Student: How does a nanobody grip a site where greasy and aromatic side chains lie among polar groups and glycine-rich loops? The target is a lipocalin-like domain-containing protein from Bacteroidota.

Target sequence: MVKVIFSNSKIYKMKTILSLLCFFSAAFTYAQSPVGKWKKISHVSSYEGQTFDSHKALLQSRPCAAKVIWEINEDGTFRQNLEASGCDESYKKIQTKMYSQSVWKLAGNKLFIGGKEGIGQNYTISISGNKLVMTGTDGQGTITYQKS

Starting nanobody: QVQLVESGGGLVQPGGSLRLSCAASGFSSLWYSRLSLGWFRQAPGQGLEAVAAIGGRGGSTYYADSVKGRFTISRDNSKNTLYLQMNSLRAEDTAVYYCAASGNPRLYPLIGFDYWGQGTLVTVSS

Tutor: It has to cover the nonpolar patches while finding partners for the polar groups it buries. The structures and outcomes here are all computational predictions, not experimental measurements. Numbering runs sequentially along each chain, with no antibody scheme. Each trial mutates the best binder so far, called the reference.

Student: The first trial is L107→F + L110→N, in CDR3. What happens?

Tutor: Binder L107 has no stable contact, while L110 rests on target I119. The pair ranks better and becomes the reference. F107 finds no steady partner either, but N110 lies against target Q101, S102 and G115, and its backbone hydrogen-bonds to S102. A small amide plausibly suits these polar loops, though this trial cannot separate the mutations.

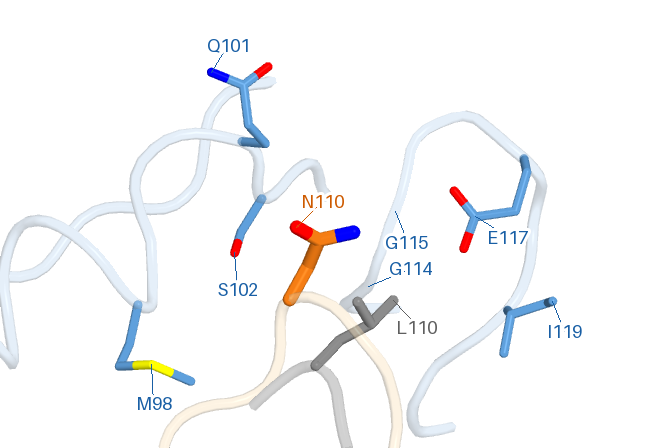
L110→N near target Q101, S102, G115 and I119, with the old side chain gray, the new one orange and target residues blue. These views use one predicted model apiece and draw its polar contacts as dashes; only those that persist from model to model count as bonds in the text.

Student: What about P105→Q, in the same loop?

Tutor: The proline sits against target G139 and Q140. Glutamine ranks better and is kept. It only grazes target D138 and Q140 in this model, so its contacts explain little; removing the proline ring may let the backbone settle more comfortably.

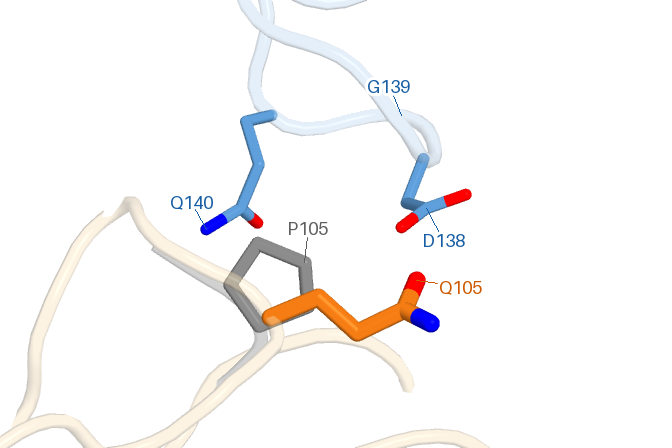
P105→Q beside target D138, G139 and Q140.

Student: And Y108→F + I111→F?

Tutor: Both CDR3 residues touch target G120 and Q121, with Y108 also reaching I119 and I111 reaching I113. The design ranks far worse and is dropped. It has no reliable predicted placement on the target. A ring at 111 might be too bulky, or the hydroxyl at 108 might matter, but both are guesses.

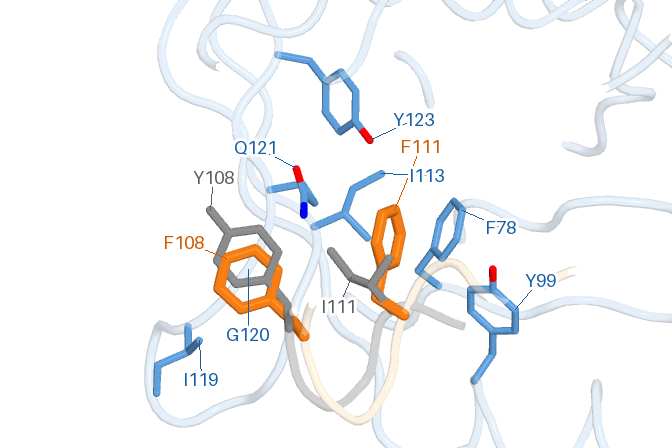
Y108→F + I111→F with target I113, I119, G120 and Q121.

Student: How does G55→S fare, in CDR2?

Tutor: Binder G55 makes no lasting contact with the target. Serine ranks better and joins the reference. It makes none either, so contacts leave this gain unexplained.

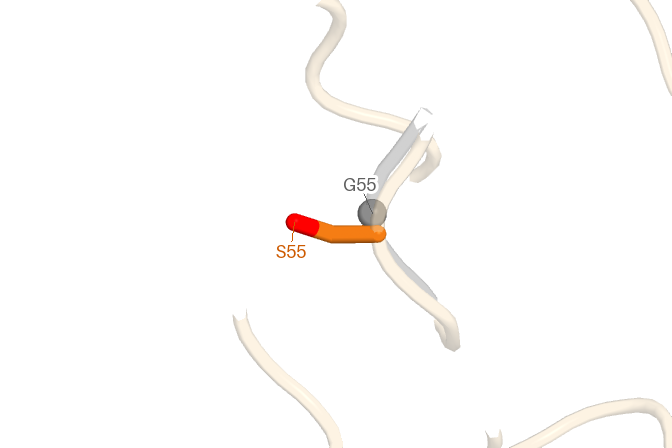
G55→S, with no target residue close enough to draw.

Student: What does W31→R + R34→V do in CDR1?

Tutor: W31 covers target S45, Y47, F52 and S54, while R34 leans on Y47 and forms a salt bridge with E48. This ranks far worse, so both originals stay. R31 keeps only F52, and V34 only Y47. Losing the broad ring, the charge pair or both probably outweighs the contacts gained elsewhere.

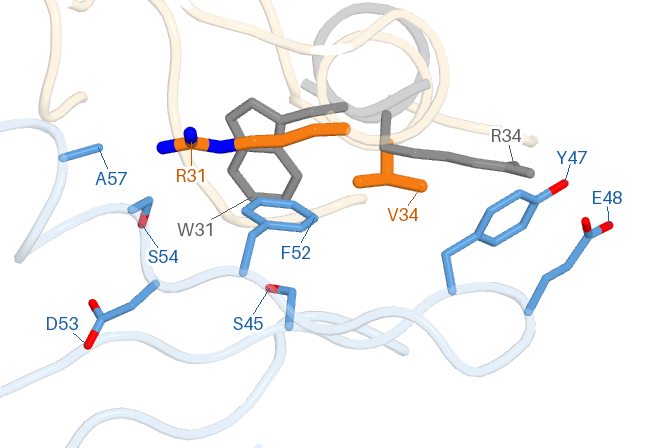
W31→R + R34→V near target S45, Y47, E48 and F52.

Student: Back in CDR3, what about N104→T?

Tutor: N104 lies against target Q140. Threonine ranks far worse and is discarded. It still touches Q140, so the contacts offer no clear cause. Its branching close to the backbone, or the missing amide, may suit the loop poorly.

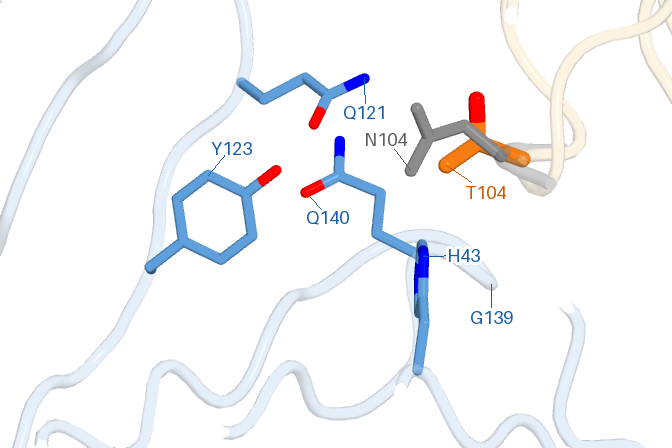
N104→T with target H43, Q121 and Q140.

Student: And G112→T + D114→G?

Tutor: The backbone of binder G112 hydrogen-bonds to target Y99, and binder D114 just brushes target L58 and Y91. The pair ranks far worse, leaving the reference unchanged. No dependable bound arrangement emerges. Removing one glycine and adding another could reshape CDR3, but neither mutation can be blamed alone.

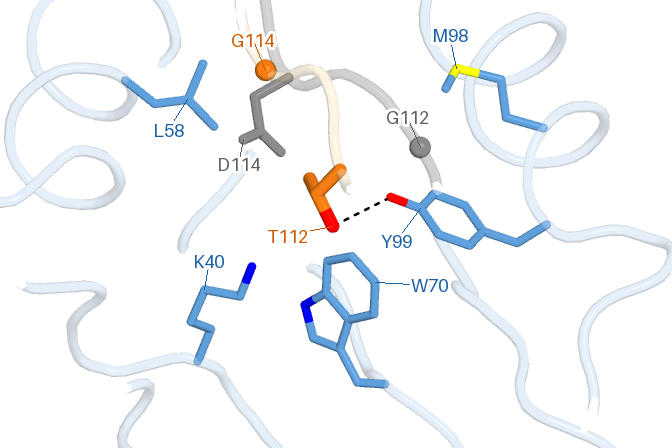
G112→T + D114→G near target L58, W70, M98 and Y99.

Student: What happens with Q105→P, which restores the proline?

Tutor: In the current reference, Q105 touches target G139, hydrogen-bonds to the backbone of D138, and uses its own backbone to bond to Q140. The reversal ranks far worse, so glutamine stays. Proline touches G139 and Q140 but makes neither bond. It lacks both a polar side chain and a backbone NH, which likely matters beside this loop.

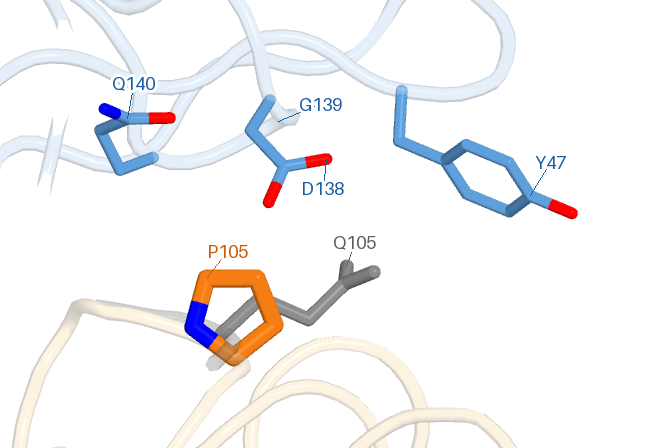
Q105→P with target Y47, D138, G139 and Q140.

Student: How about G103→P?

Tutor: Binder G103 lightly touches target H43, S45 and S54. Proline ranks about the same, and the reference keeps glycine. The ring settles against H43 and S54, so it seems to fit without bringing a net advantage.

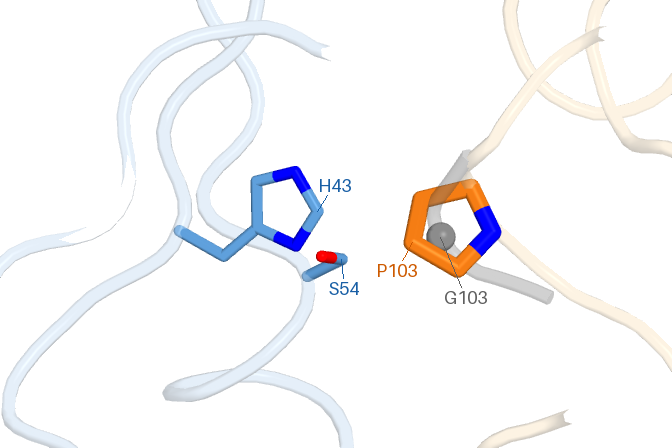
G103→P beside target H43 and S54.

Student: What comes of N104→L + G112→M?

Tutor: N104 contacts target Q140, and G112 has its backbone bond to target Y99. The result ranks far worse and is set aside. L104 reaches target H43 and Q140, while M112 presses on W70 and Y99 without that bond, and the binder shifts. The methionine may force the move, though the leucine could contribute.

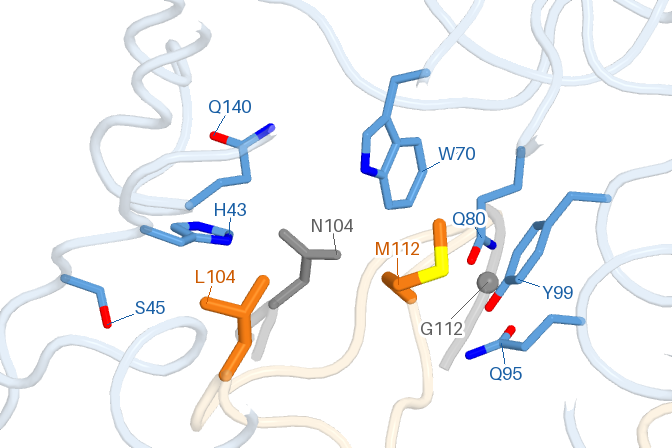
N104→L + G112→M among target H43, W70, Y99 and Q140.

Student: And R34→K, in CDR1?

Tutor: The arginine rests on target Y47 and pairs with E48. Lysine ranks far worse, so arginine remains. K34 keeps the Y47 contact but loses the salt bridge. Positive charge alone seems insufficient; arginine's reach and flat guanidinium group may serve this spot better.

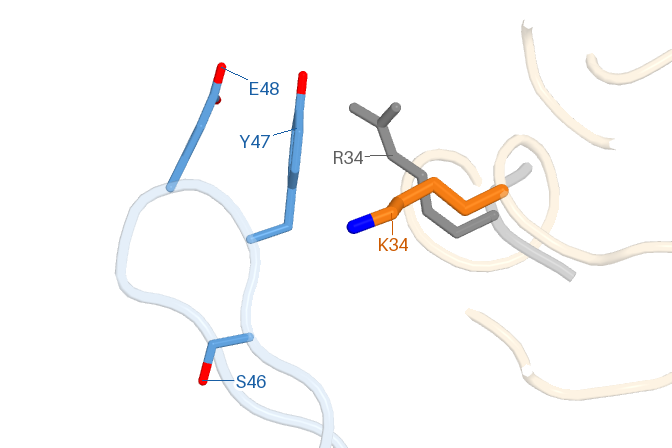
R34→K next to target S46, Y47 and E48.

Student: How does Q105→P + R106→E turn out?

Tutor: Q105 hydrogen-bonds to the backbone of target D138, and both binder residues bond to Q140 through their own backbones. Together the mutations rank far worse and are dropped. Those bonds vanish: P105 rests on G139 and Q140, and E106 only skims target Q121. Proline is already costly alone, so any repulsion between glutamate and target D138 remains conjecture.

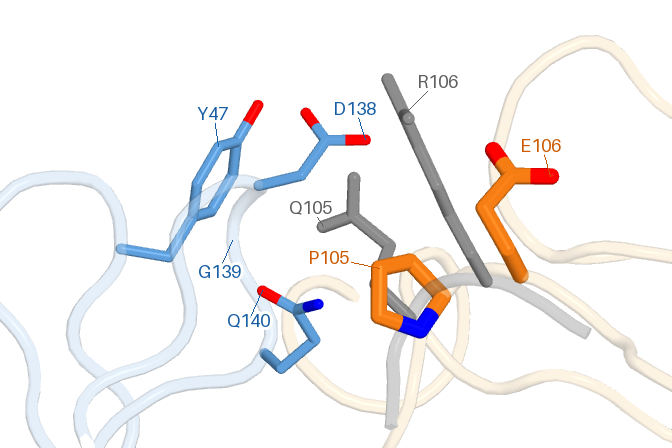
Q105→P + R106→E near target D138, G139 and Q140.

Student: What about R106→N + G112→L?

Tutor: Both original residues make backbone hydrogen bonds, R106 to target Q140 and G112 to target Y99. The design ranks far worse, and the reference stands. Both bonds are lost as the binder moves, with N106 grazing target G139 and Q140 and L112 meeting F78 and Y123. Bulk at 112 may be displacing the loop, although it again comes with another mutation.

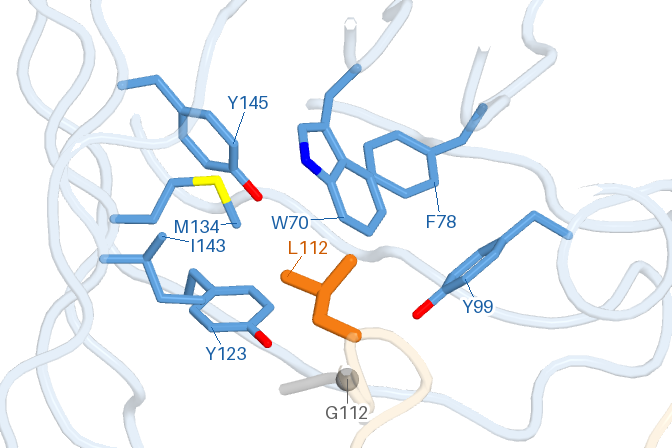
G112→L, with the old binder laid onto the new pose, near target F78, Y99 and Y123.

Student: And G103→Y?

Tutor: The glycine has only faint contact with target H43, S45 and S54. Tyrosine ranks worse and is not kept. It lies on target F52 and S54, while binder Q1 and W116 lose packing against target Q60 and Y91, respectively. Since proline is tolerated here, the larger ring may be nudging the interface out of place.

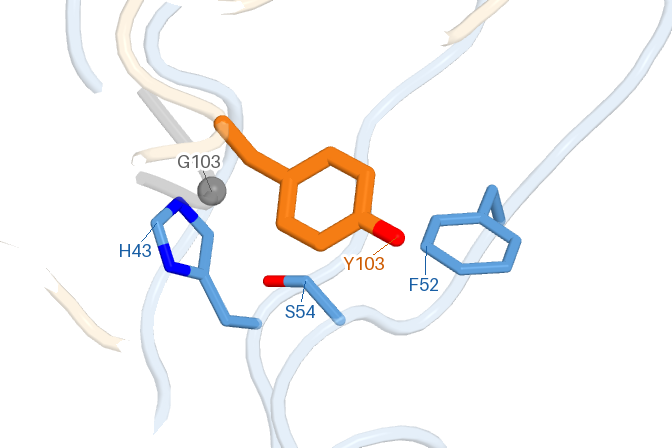
G103→Y with target H43, F52 and S54.

Student: What does N110→L do on its own?

Tutor: N110 nestles among target Q101, S102, G114 and G115, with a backbone bond to S102. Going back to leucine ranks far worse, so asparagine stays. L110 hardly reaches target M98, Y99 and S102, and the bond disappears, as does binder F113's backbone bond to target Q95. Since F107 is unchanged, this supports N110 as the useful mutation in the first trial.

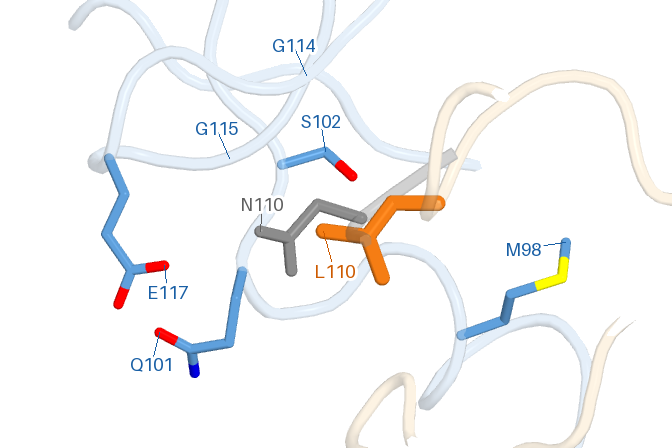
N110→L among target Q101, S102, G114 and G115.

Student: How about N104→S + Q105→P?

Tutor: N104 touches target Q140, and Q105 engages the loop from D138 to Q140. This pair ranks far worse and is discarded. S104 merely brushes target Q121 and Q140, and P105 has no stable contact. The hold on that loop appears to loosen in the model, but the proline obscures serine's share.

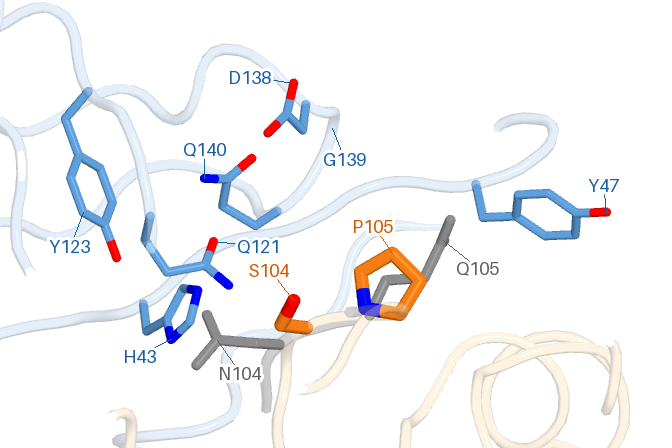
N104→S + Q105→P near target Q121, D138, G139 and Q140.

Student: And N104→Q + Y115→F?

Tutor: N104 rests on target Q140, while binder Y115 touches target L58 and hydrogen-bonds to the backbone of S54. The pair ranks better and becomes the reference. Q104 spans target H43 and Q140, F115 lies against S54, A57 and L58, and binder D114 now packs against L58 too. A longer amide may fill a gap, and a plain ring may suit that helix face, but neither earns separate credit.

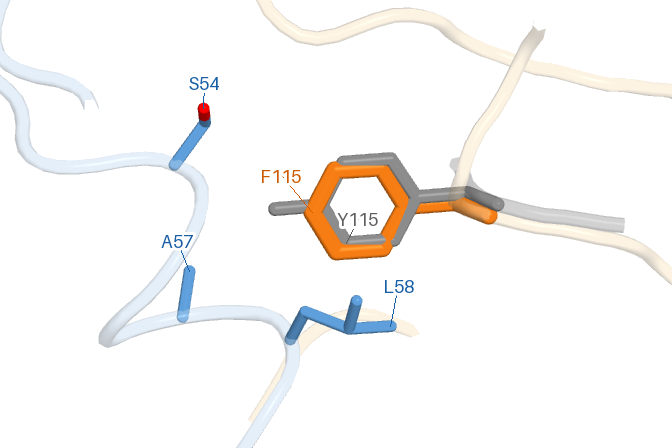
Y115→F beside target S54, A57 and L58.

Student: What about N110→Y?

Tutor: Asparagine contacts target Q101, S102, G114 and G115 and has its backbone bond to S102. Tyrosine ranks far worse and is dropped. It retains all of those contacts and adds a hydrogen bond to target E117, but binder R106 loses its backbone bond to target Q140. The local contacts do not explain the result; fitting the large ring may strain CDR3 elsewhere.

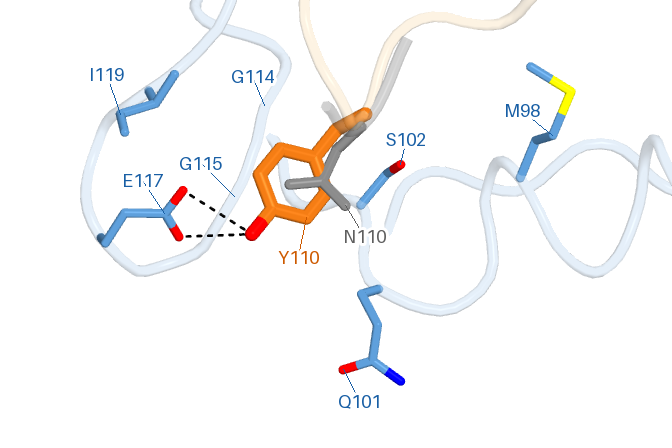
N110→Y with target Q101, S102, G115 and E117.

Student: Which design comes out best overall?

Tutor: The one carrying G55→S + N104→Q + P105→Q + L107→F + L110→N + Y115→F. It ranks far better than the start, and its interface is predicted with confidence.

Final sequence: QVQLVESGGGLVQPGGSLRLSCAASGFSSLWYSRLSLGWFRQAPGQGLEAVAAISGRGGSTYYADSVKGRFTISRDNSKNTLYLQMNSLRAEDTAVYYCAASGQQRFYPNIGFDFWGQGTLVTVSS

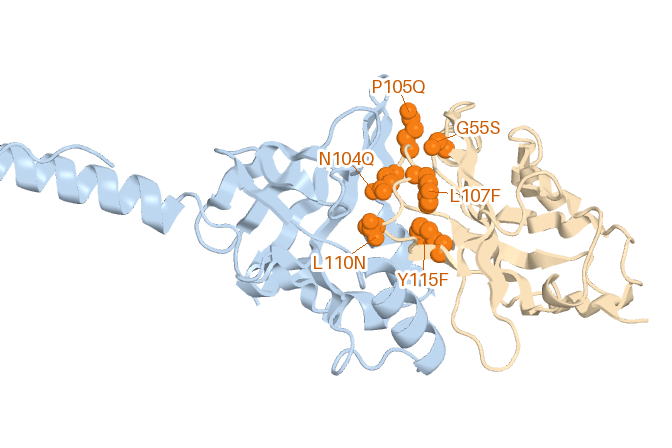
The whole final complex, with the target pale blue, the binder pale orange and side chains that differ from the start as orange spheres.

Student: So what does this target want from a binder?

Tutor: The predictions favor a CDR3 that brings amides to the target's polar loops. The clearest cases are binder Q105, along target D138 to Q140, and the compact N110 beside target S102. They also favor Q104 and F115 as a pair, and S55 for no evident reason.

Aromatic and nonpolar side chains supply much of the remaining modeled interface. Binder W31 covers target Y47 and F52, with R34 alongside on Y47. Binder Y108 and I111 meet target Q121 and nearby isoleucines. The binder's framework residues F40, L48 and W116, unchanged in every trial, cover the target helix bearing I94 and M98.

The predictions disfavor proline at binder position 105, leucine or tyrosine at 110, threonine at 104, lysine at 34 and, less strongly, tyrosine at 103. They also favor keeping G112, with its backbone bond to target Y99, along with binder W31, R106, Y108, I111 and D114, although that evidence comes only from paired mutations. Added bulk deserves caution here, because its new contacts can come at the cost of backbone hydrogen bonds along CDR3.